# Trying antibody mutations against a Pseudomonas DUF7668 domain-containing protein

Target sequence: MESHKILDMICKVVSLLSSEEYDELEKLTSGTRLSSQELKQAILEYGEKICPLPPEALREVIIINICGSNHKSWSVTCPLWTDSKERSDLTIEMTIKENYPEDITVEIDNIHAL

Starting antibody Fv (heavy chain H: and light chain L:, each numbered sequentially): VH: QVQLQESGPGLVKPSETLSLTCTVSGGSSSISGRNWGWIRQPPGKGLEWIGSIINGESTYYNPSLKSRVTISVDTSKNQFSLKMNSMTAADTAVYYCARLRGYYDARRRRPLRYKIVYWGQGTLVTVSS VL: QSALTQPPSVSGAPGQRVAISCTGSSANIGGGYYVHWYQQLPRTAPKLLIYGNSKRPSGVPDRFSGSQSGTSASLVITGLQPEDEADYFCQSSEGNGRTLVFGTGTKVTVL

Every complex described here is modeled, and every binding outcome is a prediction drawn from those models rather than a measurement.

## Trial 1: H:Y103D, H:Y104F and H:R113H

Note on these three CDR-H3 mutations: predicted binding goes up. H:Y104 already contacts target A42 and shares a backbone hydrogen bond with A113. Phenylalanine keeps both and adds target Y46, L90, I111, H112 and A113 as packing partners, a largely nonpolar setting that suits a ring without a hydroxyl.

H:D103 gives up the tyrosine's contact with target A113 and sits near the like-charged D89. Position H:113 has no lasting contact either way, and H:R109 loses its salt bridge to target E38. No single mutation can take the credit, and all three enter the baseline.

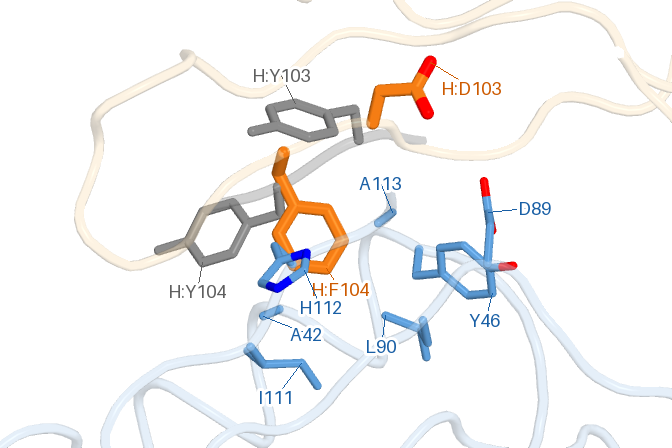
H:Y104F and H:Y103D, with old side chains in gray, new ones in orange, and target residues including A42, Y46, D89 and I111 in blue. The close-ups each come from a single predicted structure, whose polar contacts are dashed; the text goes by what most predictions agree on, which may be fewer bonds.

## Trial 2: H:D105Y

What H:D105Y does, basically, is reduce predicted binding. The aspartate hydrogen-bonds to target N110 and rests against H112. With tyrosine, the model cannot place the binder reliably, so a need for a compact polar side chain here is only an inference. The baseline keeps H:D105.

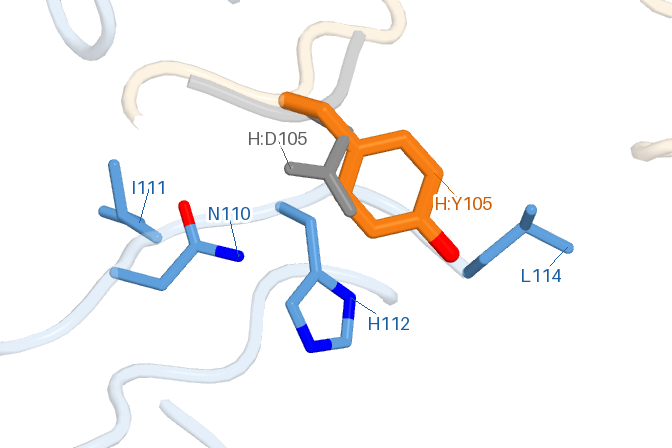
H:D105Y beside target N110, I111, H112 and L114.

## Trial 3: H:Y114L

With H:Y114L in place, the binder is predicted to bind the target worse. The CDR-H3 tyrosine only grazes target E45, and leucine makes no lasting contact. Elsewhere, H:F104 loses target H112 and A113, and H:N35 loses its hydrogen bond to the Y46 backbone. New hydrogen bonds from H:S28 and L:K55 apparently do not compensate. The tyrosine stays, and may be helping to shape the loop.

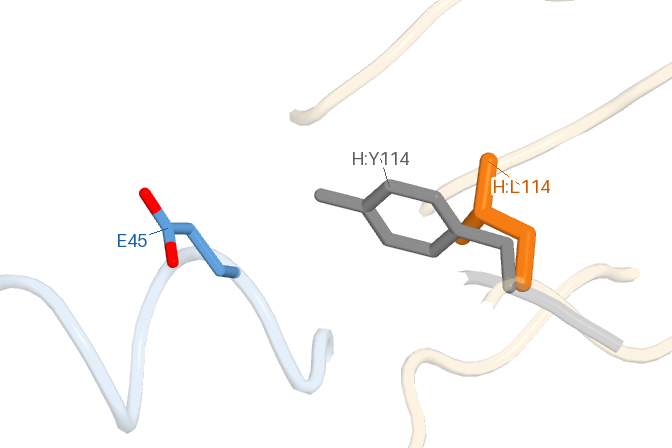
H:Y114L near target E45.

## Trial 4: H:Y114I

Note on H:Y114I: predicted binding goes down. Isoleucine, like leucine, is hydrophobic but lacks tyrosine's ring and hydroxyl. The modeled placement is too uncertain to show what becomes of the faint contact with target E45. The baseline is unchanged.

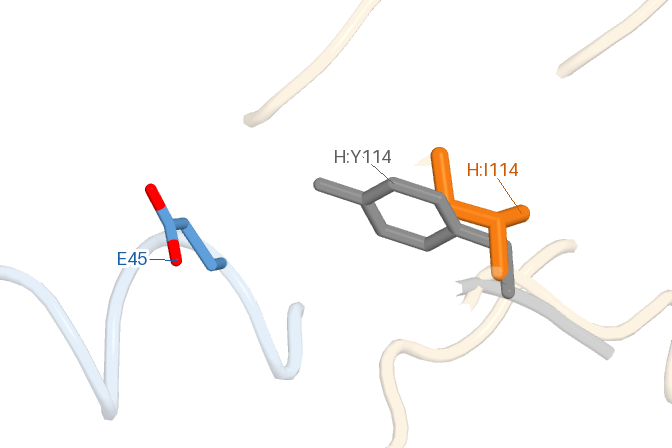
H:Y114I near target E45.

## Trial 5: H:Y114N

H:Y114N reduces expected binding, again without a trustworthy model of the complex. Polar and aliphatic replacements both fall short, which suggests that tyrosine's size or ring matters more than its light touch on target E45 implies. H:Y114 remains.

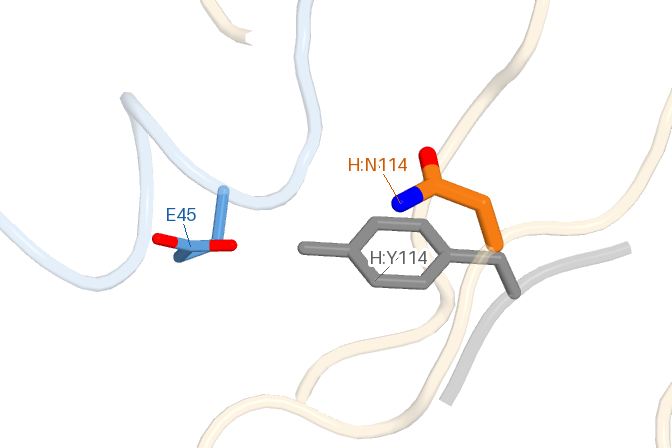
H:Y114N near target E45.

## Trial 6: H:F104Y

With H:F104Y in place, the binder plausibly binds better, according to the prediction. The ring leaves target Y46, L90 and I111 through A113, gives up the backbone hydrogen bond to A113, and lies along the helix at Q41, A42 and E45. This more polar surface may suit a hydroxyl.

H:Y114 and the backbone of H:G102 now hydrogen-bond to target E45, while H:D103 settles against A113. This reversion becomes the baseline. It differs from the start only by H:Y103D and H:R113H, so that pair appears helpful even without phenylalanine.

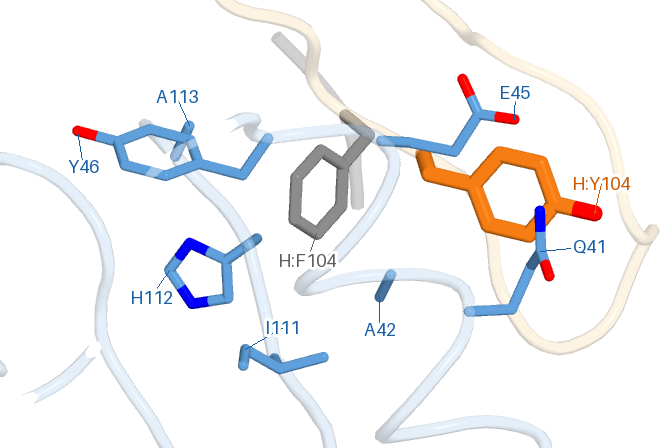
H:F104Y among target Q41, A42, E45, Y46 and I111 through A113.

## Trial 7: H:R107A and H:P111L

Note on this CDR-H3 pair: predicted binding goes up. H:R107 hydrogen-bonds to the backbone of target D109 but lies close to R33, another positive charge. Alanine removes that likely repulsion and nestles against target N110, hydrogen-bonding to it through its own backbone.

H:L111 makes firm contact with target E45, which proline only brushes, and H:R109 gains packing against E38. Either mutation could drive the gain, and both join the baseline.

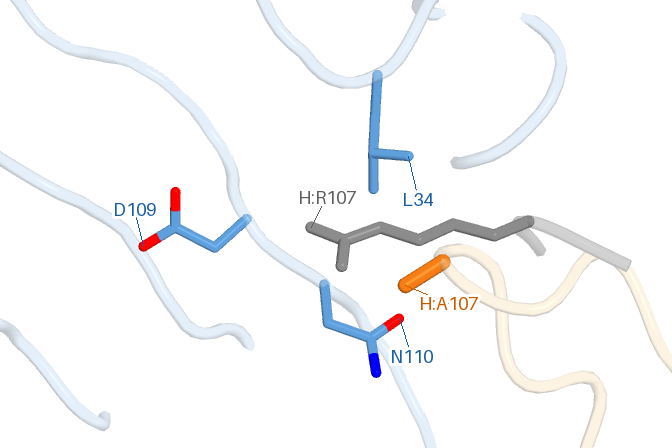
H:R107A near target L34, D109 and N110, with the old binder overlaid on the new pose.

## Trial 8: H:L100R, H:D103A and H:Y104F

Together, these mutations reduce predicted binding. Position H:100 only skims target Y46 with either side chain, so arginine adds charge without finding a partner. H:A103 trades the aspartate's hydrogen bond to the target A113 backbone for contact with L114.

H:F104 reaches toward target Y46, L90 and I111 again but cannot keep tyrosine's hydrogen bond to E38. H:A106 and H:R109 also stop packing against E38. This trial cannot separate the causes, and none of its mutations is kept.

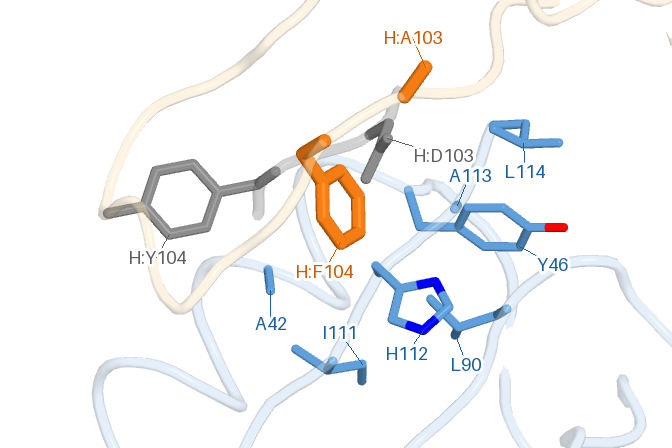
H:Y104F and H:D103A among target A42, Y46, L90 and I111 through L114.

## Trial 9: H:A107S

With H:A107S in place, the binder is predicted to bind far worse. Serine loses alanine's backbone hydrogen bond to target N110 and hardly contacts that residue. H:A106 and H:R109 lose their packing against target E38. Even an added hydroxyl may be enough to unseat this stretch of the loop. Alanine stays.

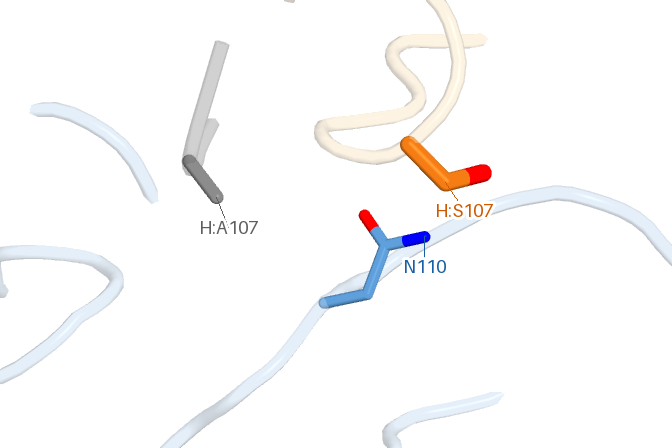
H:A107S beside target N110, with the old binder overlaid on the new pose.

## Trial 10: H:D103S, H:A106I and H:K115R

Note on this trio: predicted binding goes down. H:I106 touches more of the target, including L34, A42 and I111, but loses alanine's backbone hydrogen bonds to N110 and I111. Its neighbors H:D105 and H:A107 lose their hydrogen bonds to N110 too, as though the added bulk pries the loop off the target strand.

H:S103 loses its hold on target A113, while H:R115 preserves lysine's salt bridge to D89. Isoleucine is a reasonable suspect, but it is not tested alone. The baseline stands.

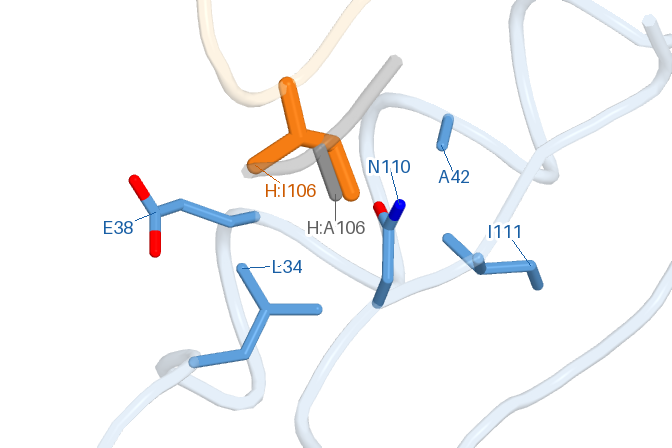
H:A106I among target L34, E38, A42, N110 and I111.

## Trial 11: H:Y104Q and H:L111N

What this pair does is sharply reduce predicted binding. Glutamine loses tyrosine's hydrogen bond to target E38 and its close fit against Q41, A42 and E45. Asparagine loses leucine's contact with E45. Although this helix is acidic, its side-chain carbons offer a surface that rings and hydrocarbons probably cover better than amides do. Neither mutation is kept.

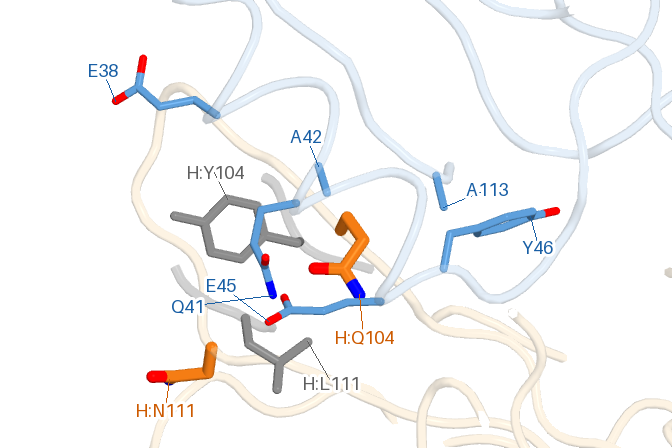
H:Y104Q and H:L111N near target E38, Q41, A42, E45, Y46 and A113.

## Trial 12: H:D103A

With H:D103A in place, the binder is expected to bind about the same. Alanine drops the hydrogen bond to the target A113 backbone and only brushes A113 and L114. New contacts from H:S28, H:R34 and H:N35 in CDR-H1 may offset this. The aspartate looks dispensable, but the baseline keeps it.

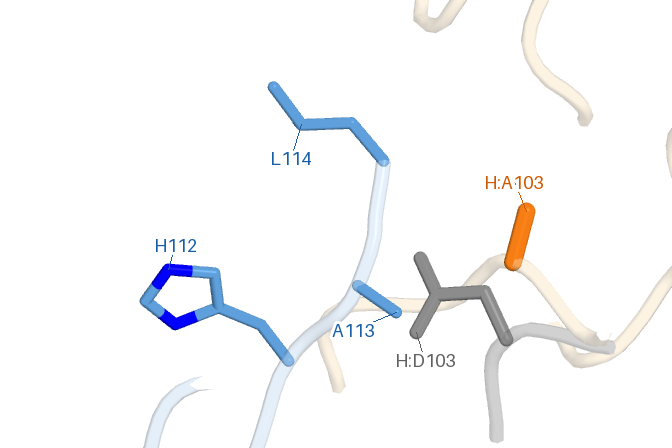
H:D103A beside target H112, A113 and L114.

## Trial 13: H:L111V

Note on H:L111V: predicted binding drops steeply. Valine is hydrophobic too, but it is shorter, branches next to the backbone, and loses the contact with target E45. Given that proline and asparagine also make little or no contact, this position seems to need both length and nonpolar character. Leucine stays.

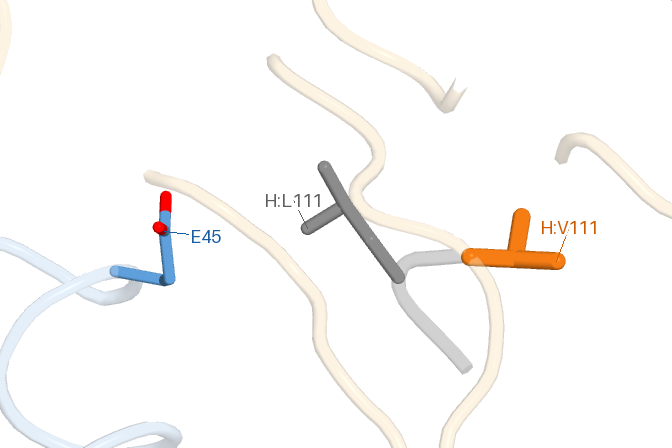
H:L111V near target E45.

## Trial 14: H:R109A

H:R109A greatly reduces predicted binding. In this baseline, the CDR-H3 arginine both lies against target E38 and forms a salt bridge with it. Alanine has neither the reach nor the charge, and makes no lasting contact. H:R109 is retained.

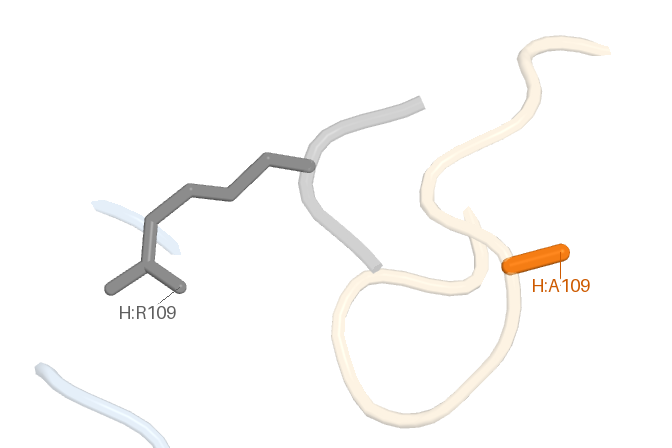
H:R109A, with the old binder overlaid on the new pose and no target residue near enough to draw.

## Trial 15: H:Y104F

With H:Y104F in place, the binder is predicted to bind better. The ring stays against target Q41, A42 and E45. The hydrogen bond to E38 disappears, while H:A106 gains contact with L34. The mutation enters the baseline.

This reverses the preference in trial 6, perhaps because H:A107 and H:L111 now help hold the loop in place. It also casts suspicion on H:L100R in trial 8, since neither of its companions hurts alone.

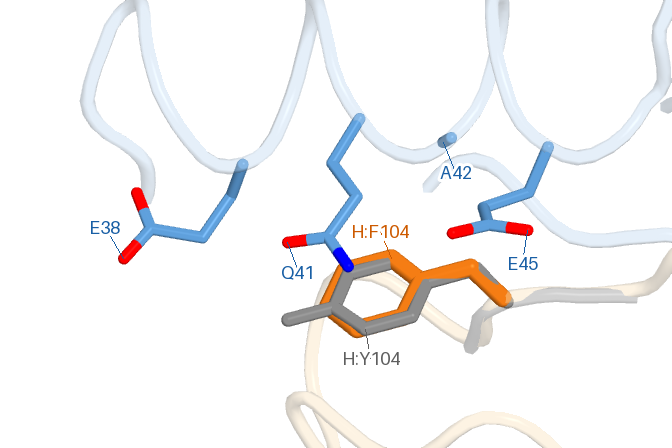
H:Y104F beside target E38, Q41, A42 and E45.

## The final design

The best design carries H:Y103D, H:Y104F, H:R107A, H:P111L and H:R113H. It is predicted to bind far better than the start, and its interface is modeled with confidence.

Final sequence: VH: QVQLQESGPGLVKPSETLSLTCTVSGGSSSISGRNWGWIRQPPGKGLEWIGSIINGESTYYNPSLKSRVTISVDTSKNQFSLKMNSMTAADTAVYYCARLRGDFDAARRRLLHYKIVYWGQGTLVTVSS VL: QSALTQPPSVSGAPGQRVAISCTGSSANIGGGYYVHWYQQLPRTAPKLLIYGNSKRPSGVPDRFSGSQSGTSASLVITGLQPEDEADYFCQSSEGNGRTLVFGTGTKVTVL

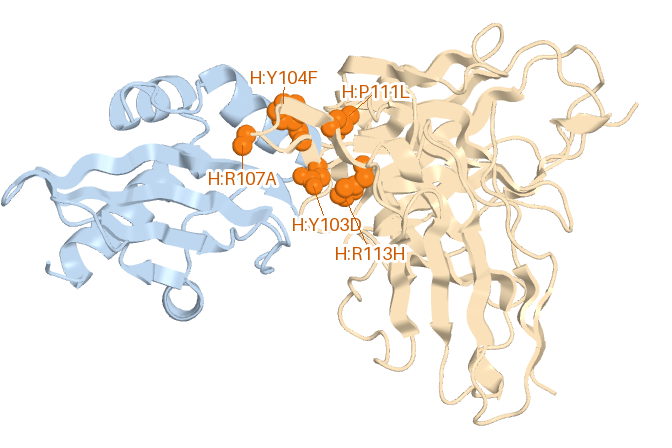
The whole final complex, with the target in pale blue, the binder in pale orange, and side chains that differ from the start as orange spheres.

## What this target wants from a binder

The predictions favor a CDR-H3 that grips both the target helix around E38 to E45 and the strand from N110 to A113. Against the helix, they favor an aromatic ring at H:104, leucine at H:111, tyrosine at H:114, and arginine at H:109 to pair with E38. Against the strand, they favor aspartate at H:105 and alanines at H:106 and H:107, which let the backbone come close enough to hydrogen-bond. H:103 accepts aspartate or alanine.

Around this core, positive side chains meet target acids: H:R99 and H:R101 with E48, H:R34 with D83, H:K115 with D89, and L:R98 with E45. L:Y51 and L:K55 cover target L114.

The models discourage bulk at H:105 and probably H:106, serine or a positive charge at H:107, shorter side chains at H:109 and H:111, and loss of the rings at H:104 and H:114. The choice between phenylalanine and tyrosine at H:104 appears to depend on the rest of the loop, so it is worth revisiting whenever nearby residues change.